# Minibinder variants against a ferritin-like protein

The target is a bacterial ferritin-like domain-containing protein.

Target sequence: MKTLEDLFEHQIKDLYSAEDQLVKALPKMAQKAKTEKLKNAIEKHLEQTKEHRNRIEKICDELDIKPQGEKCLAMKGLLEEAEHFMKDDMDDDVLDAGIIAEAQRIEHYEISAYGTATRFAKELGHGDIASTLHSTLTEEYEADESLTEIAESRVNEKAKSNAD

Starting minibinder: QPETPEERHMREFLELMLEFLRKARAEGDPQFARDLVMNSLFEVAGYVANGGDSEAVRNLTAEILTTYADFLAEQAAAAQ

Modelled complex:
Amino acid sequence: MKTLEDLFEHQIKDLYSAEDQLVKALPKMAQKAKTEKLKNAIEKHLEQTKEHRNRIEKICDELDIKPQGEKCLAMKGLLEEAEHFMKDDMDDDVLDAGIIAEAQRIEHYEISAYGTATRFAKELGHGDIASTLHSTLTEEYEADESLTEIAESRVNEKAKSNAD
Amino acid sequence: QPETPEERHMREFLELMLEFLRKARAEGDPQFARDLVMNSLFEVAGYVANGGDSEAVRNLTAEILTTYADFLAEQAAAAQ
């Protein structure tokens, strides 16, 4: 790979693999989550992730790229860490806190990847594609913020209980 | 010893990421620089977690981190 165009194609294929892996993993994470609020957040993000994968398919069609052919090793590693965490017996509050943490690590990977891909699309003169990637980037920021809000709510509730 | 396809792929990826990190620094674009560094580190972590080890990848990772640290120092100085 020698050019920005080669790098961008690689990034798009890598993102397709990442989203495909995440679509397959999010149902298990939702099943493991203990609070309804966290389950709902993960299920909403599953539907968003399916749409993000569809947007990459459309980008690939427009650029005459096959979306398959790369395995995103970063997402594979993140999902393996999340799976290892969820195997252990632990308190429900600890499990949910850990699921939030693992989900936020995934979101920060996607934020960095989509931010990079958006800028590469702009550099290549793919303005409409850059706008599509930026929309996904915005949604990943919102998903991360939602997880932070859930985490902060749980911390506040636990602090009130301990005061008693 | 000859590079495996996986080692070559990661080396070429990091070379381009470093090129764009230098561009982000020259432009004074901290969000782009942050995205490039974060994306690079996640990819290196995935590579290492799957048994990857390459002198070229280690050296490029160090150069990316050094370049970013210098950029952060420049930004801190400009904010004063």
């Amino acid at each position: 790979m020698k050019t920005l165009e080669d790098l961008f194609e690689h990034q798009i294929k890598d993102l397709y693999s990442a989203e495909d892996q995440l679509v397959k993993a999010l149902p298990k994470m939702a099943q493991k989550a203990k609070t309804e609020k966290l389950k709902n957040a993960i299920e909403k993000h599953l539907e968003q992730t399916k749409e993000h994968r569809n947007r990459i398919e459309k980008i690939c069609d427009e650029l005459d790229i096959k979306p398959q052919g790369e395995k995103c090793l970063a997402m594979k590693g993140l999902l393996e860490e999340a799976e290892h965490f969820m195997k252990d017996d632990m308190d429900d509050d600890v499990l949910d806190a850990g699921i939030i943490a693992e989900a936020q690590r995934i979101e920060h990977y996607e934020i960095s990847a989509y931010g990079t891909a958006t800028r590469f699309a702009k550099e290549l003169g793919h303005g409409d594609i850059a706008s599509t990637l930026h929309s996904t980037l915005t949604e990943e920021y919102e998903a991360d913020e939602s997880l932070t809000e859930i985490a902060e709510s749980r911390v506040n509730e636990k602090a009130k209980s301990n005061a008693d | 010893q000859p590079e495996t396809p996986e080692e070559r792929h990661m080396r070429e990826f990091l070379e381009l990421m470093l090129e764009f990190l230098r561009k982000a620094r020259a432009e004074g674009d901290p969000q782009f620089a942050r995205d490039l560094v974060m994306n690079s580190l996640f990819e290196v972590a995935g590579y290492v977690a799957n048994g990857g080890d390459s002198e070229a990848v280690r050296n490029l990772t160090a150069e990316i981190l050094t370049t970013y640290a210098d950029f952060l120092a420049e930004q801190a100085a400009a904010a004063q």

Every structure and binding change here is a computational prediction, not a measurement.

## 1. Y47R

How does Y47R change predicted affinity?

Result: Predicted affinity holds steady. In binder helix 2, tyrosine only grazes target L73, while arginine rests against it. Binder N39 loses contact with target A113, and binder E43 its hydrogen bond to target Y109, perhaps offsetting that gain. The starting design remains the current lead.

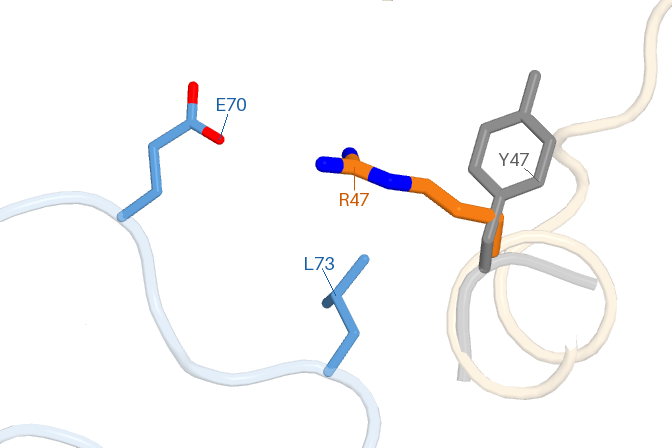
Y47R near target E70 and L73, with the old side chain gray, the new one orange and target residues blue. The close-ups each come from a single predicted structure, whose polar contacts are dashed; the text follows the consensus of the predictions, so the two can differ.

## 2. E43L

Would E43L make the binder better?

Result: Probably not; predicted binding looks unchanged. This helix 2 glutamate hydrogen-bonds to target Y109 but sits near the negative target D14. Leucine gives up both the bond and the repulsion and packs against target A74, apparently an even trade.

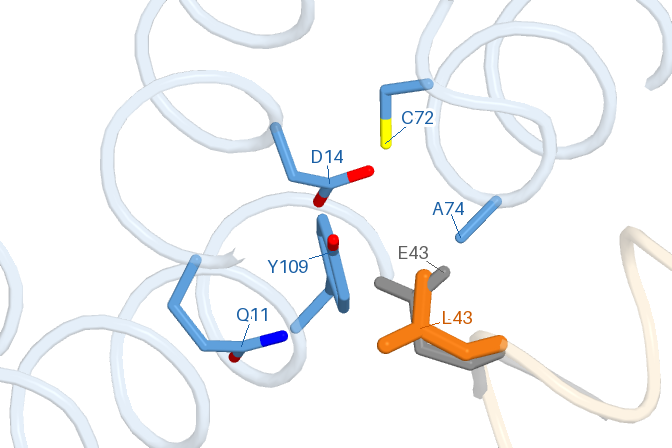
E43L near target D14, A74 and Y109.

## 3. D29N

Does the D29N variant improve binding?

Result: No; modelled binding is neither better nor worse. The binder's loop aspartate forms a salt bridge with target R119, which neutral asparagine hardly contacts. Binder M17 also loses contact with target F120. This bridge seems dispensable, possibly because binder E27 also pairs with that arginine.

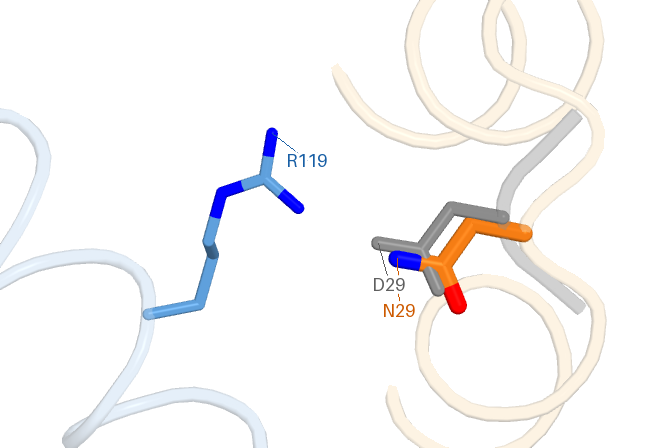
D29N beside target R119.

## 4. R34P

How does the R34P variant bind compared with the current lead?

Result: It is predicted to bind about as well. Neither residue makes lasting target contact from this helix 2 position. Binder N39 gains a hydrogen bond to target Q11, while binder L36 loses contact with target F120. Proline often disrupts helices, but no net penalty appears here.

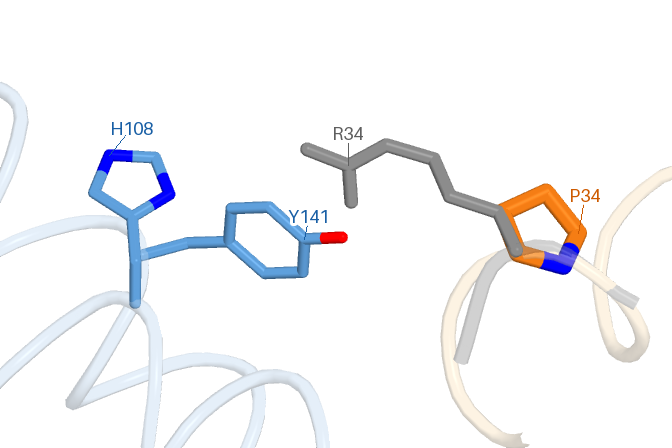
R34P with target H108 and Y141.

## 5. L36N

Does L36N give better affinity than the current lead has?

Result: No, poorer predicted affinity. This helix 2 leucine lies against target F120, whereas asparagine only brushes target T116. Losing nonpolar packing on the aromatic ring probably outweighs the new contacts that binder F32 and N39 make with target T116.

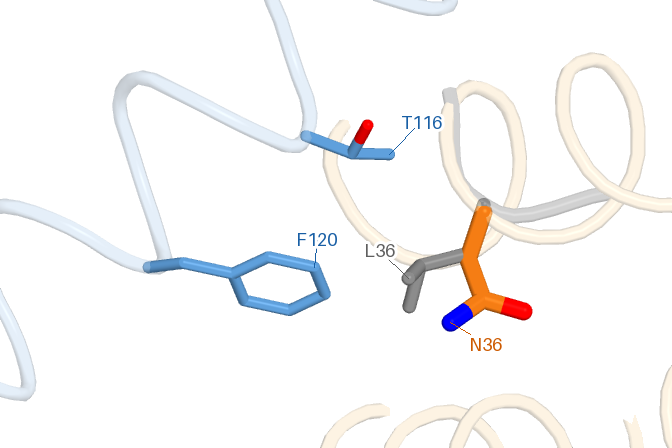
L36N near target T116 and F120.

## 6. E43K

Is E43K harmful or helpful to the complex?

Result: Neither; the prediction is roughly neutral. Lysine turns the repulsion between helix 2 and target D14 into a salt bridge. It hydrogen-bonds to target Q11 instead of Y109, which it now leans on, and binder N50 gains contact with target L73. These attractive contacts leave the flat outcome unexplained.

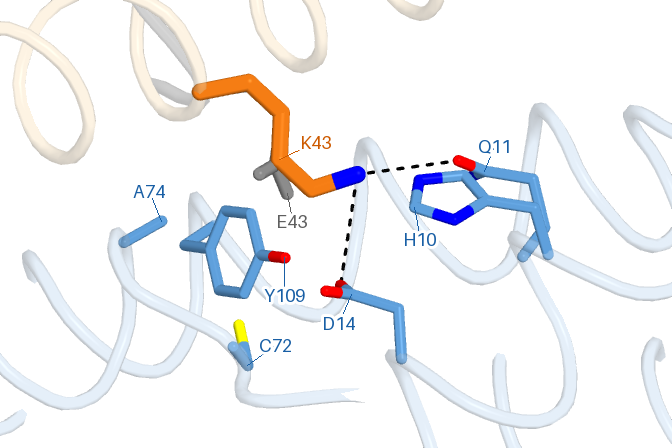
E43K near target Q11, D14 and Y109.

## 7. H9E

What happens to predicted affinity with H9E?

Result: Predicted affinity rises sharply, and this variant becomes the current lead. In helix 1, glutamate keeps histidine's hydrogen bond and packing with target H10, loses contact with target M1 and sits near the like-charged target E70. Those changes hardly explain the gain. It may arise in helix 2, where binder L36 now contacts target T116 and binder N39 hydrogen-bonds to target Q11 and T116.

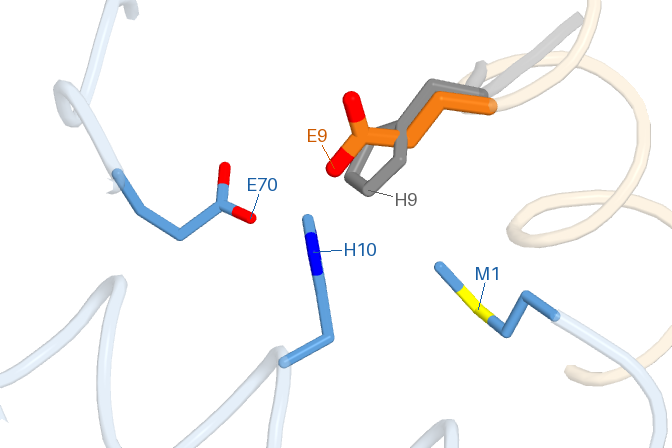
H9E near target M1, H10 and E70.

## 8. N39S

Would N39S improve the binder?

Result: Probably not; predicted binding looks far worse. From helix 2, asparagine hydrogen-bonds to target Q11 and T116 and nestles against target S112, A113 and T116. Serine engages only target S112, through packing and a backbone hydrogen bond. It is probably too short to span this polar site.

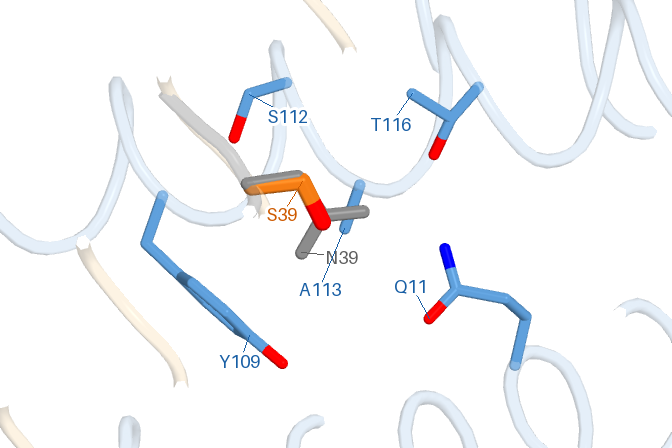
N39S among target Q11, S112, A113 and T116.

## 9. F20Q

Is the F20Q variant an improvement in binding?

Result: Yes, a predicted improvement, and F20Q joins H9E in the current lead. This helix 1 phenylalanine contacts target L4 and F120; glutamine keeps only the latter. A smaller, polar side chain may sit more comfortably here, though the contacts alone do not account for the gain.

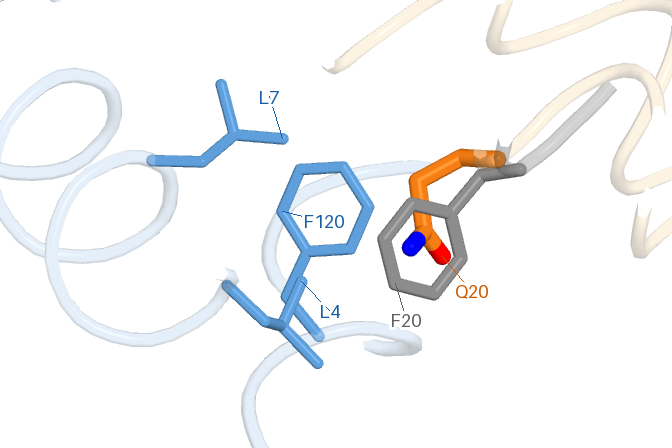
F20Q near target L4, L7 and F120.

## 10. L16W

How does binding of the L16W variant compare with the current lead's?

Result: It is predicted to bind much more weakly. In helix 1, leucine fits against target M1, K2 and L7. Tryptophan hydrogen-bonds to the backbone of target M1 and spreads across target K2, T3, L4 and L7. However, binder F13 stops packing against target H10, and binder N39 against target T116, suggesting that the bulky ring unsettles the wider interface.

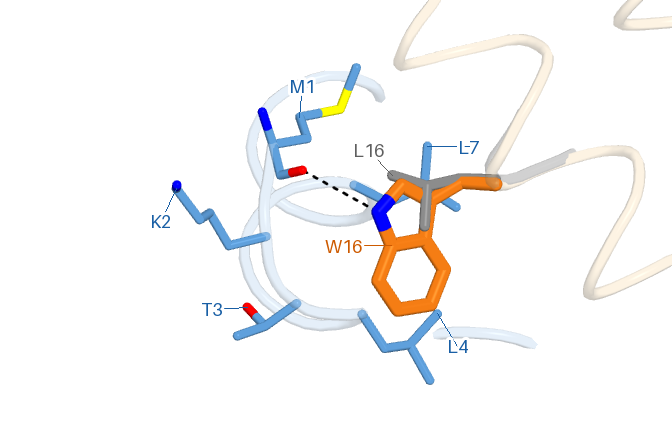
L16W with target M1, K2, T3, L4 and L7.

## 11. N50Q

Does N50Q raise affinity above the current lead's?

Result: No, predicted affinity is about equal. This helix 2 asparagine touches target L73 and hydrogen-bonds to target K76. The longer glutamine keeps that bond, adds one to target E80 and shifts its packing to target K76, with no evident net benefit.

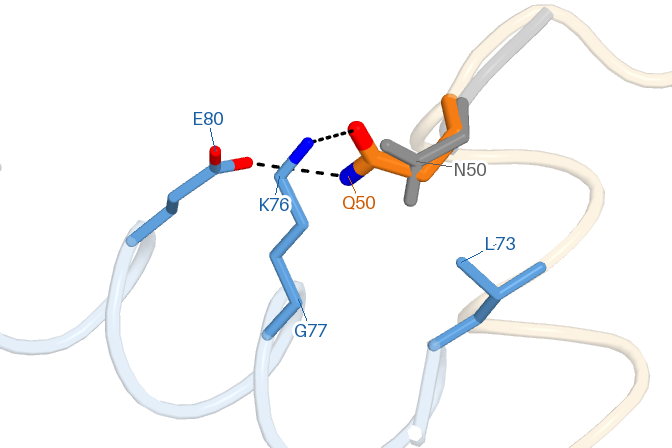
N50Q near target L73, K76 and E80.

## 12. L16H

Does L16H help or harm the complex?

Result: It is predicted to be harmful. Histidine retains the helix 1 leucine's contacts with target M1, K2 and L7, adding target T3 and a hydrogen bond to the target M1 backbone. As with tryptophan, extra contacts do not help, so the site may prefer an aliphatic side chain to a rigid ring.

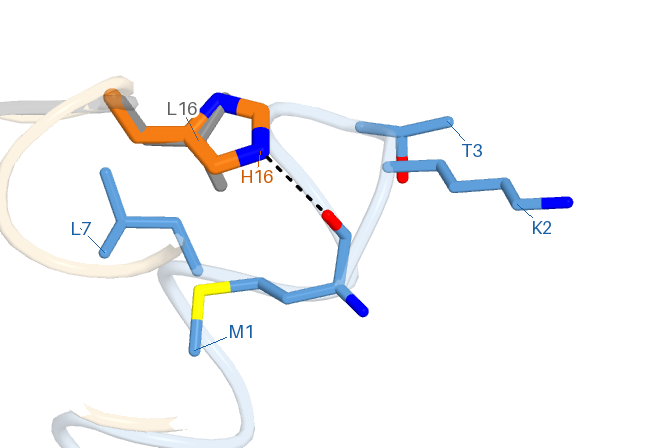
L16H with target M1, K2, T3 and L7.

## 13. L36K

How does predicted affinity respond to L36K?

Result: Predicted affinity falls steeply. In the current lead, this helix 2 leucine rests on target T116 and F120. The variant cannot be placed reliably on the target, so its contacts are unknown. Together with L36N, the outcome suggests that this patch needs a nonpolar partner.

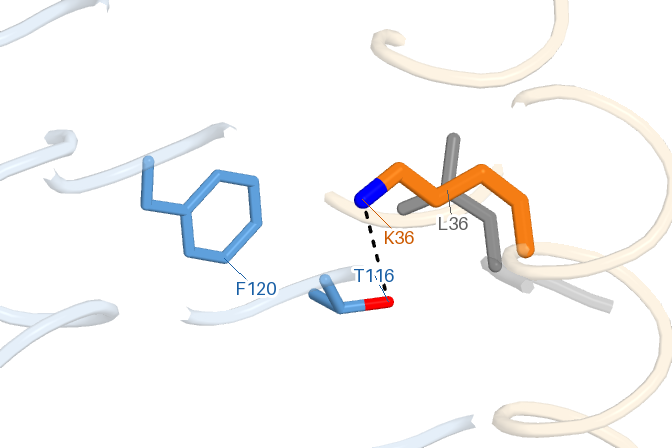
L36K with target T116 and F120.

## 14. N50V

Would N50V make a better binder?

Result: Probably not; computed binding looks unchanged. Valine preserves the helix 2 contact with target L73, but cannot make asparagine's hydrogen bond to target K76. Since neither adding nor removing a bond here matters much, the position appears tolerant.

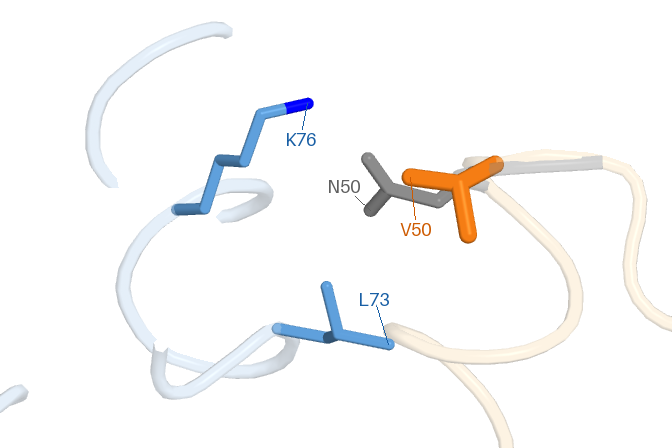
N50V beside target L73 and K76.

## 15. D35Y

Does the D35Y variant represent a gain in binding?

Result: No; it is predicted to be neither better nor worse. Like aspartate, tyrosine at this helix 2 position lies against target G115. It adds a hydrogen bond to target Y141 and a backbone hydrogen bond with target T116. These may merely replace bonds to water.

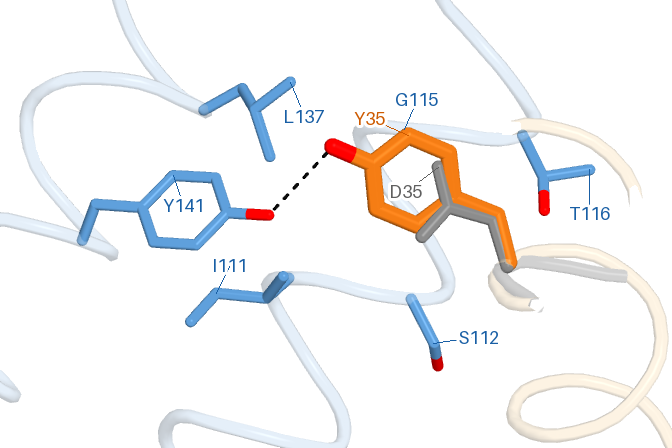
D35Y near target G115, T116 and Y141.

## 16. K23H

How well does the K23H variant bind relative to the current lead?

Result: It is expected to bind much the same. In helix 1, lysine forms a salt bridge with target E123 but lies near the positive target R119. Histidine scarcely reaches either, so the lost attraction and relieved repulsion may cancel.

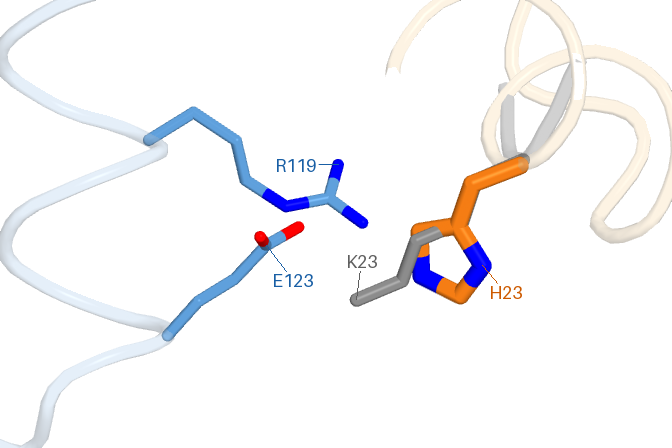
K23H near target R119 and E123.

## 17. N39D

Does N39D offer better affinity than the current lead?

Result: No, about equal predicted affinity. Aspartate reproduces the helix 2 asparagine's hydrogen bonds, including those to target Q11 and T116, and its packing against target S112, A113 and T116. Set beside N39S, this suggests that reach and shape matter more than charge here.

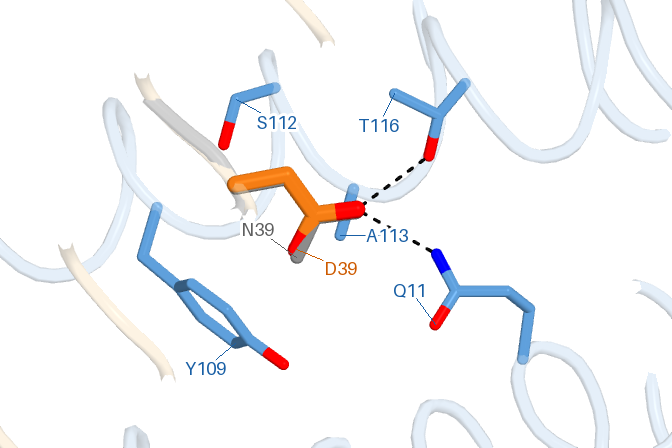
N39D among target Q11, S112, A113 and T116.

## 18. A49R

Is A49R helpful or harmful to the complex?

Result: Helpful, by prediction, and the edit enters the current lead. Alanine makes no lasting target contact from helix 2. Arginine reaches across target G77 and forms salt bridges with target E80 and E81, so its length and positive charge probably suit this acidic patch.

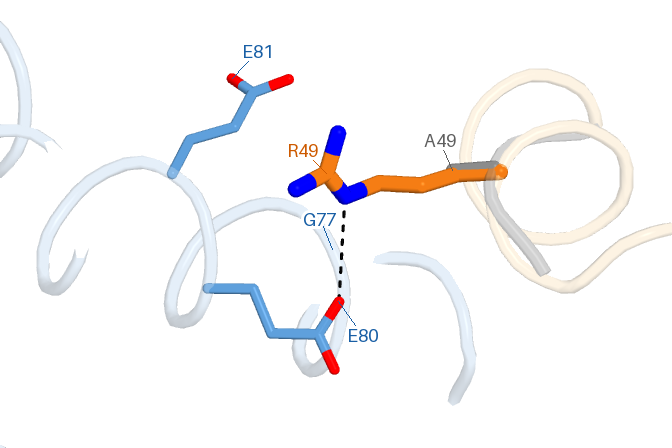
A49R near target G77, E80 and E81.

## Which design ranks best?

The best variant carries H9E + F20Q + A49R. It is predicted to bind far better than the start, with a confidently modelled interface.

Final sequence: QPETPEEREMREFLELMLEQLRKARAEGDPQFARDLVMNSLFEVAGYVRNGGDSEAVRNLTAEILTTYADFLAEQAAAAQ

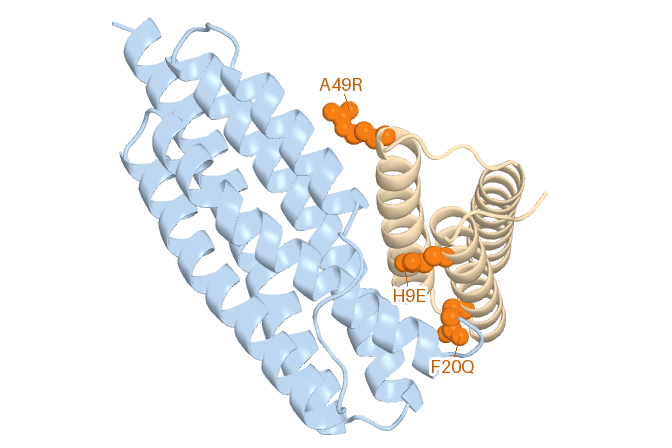
The final complex, with the target pale blue, the binder pale orange and the side chains from H9E + F20Q + A49R as orange spheres.

## What does this target want from a binder?

The predictions favor nonpolar packing around target L7 and F120, supplied by binder F13, L16, M17, F32 and L36. Leucine is the best residue tried at binder positions 16 and 36. Binder position 39 does best with asparagine or aspartate, which link target Q11 and T116.

They also favor binder E9 beside target H10, binder Q20 against target F120, and binder R49 facing target E80 and E81. Binder positions 23, 29, 34, 35, 43, 47 and 50 tolerate the edits tried, and extra bonds there bring no predicted gain.

On the binder, the predictions argue against polar or charged residues at position 36, tryptophan or histidine at 16, and a side chain as short as serine at 39.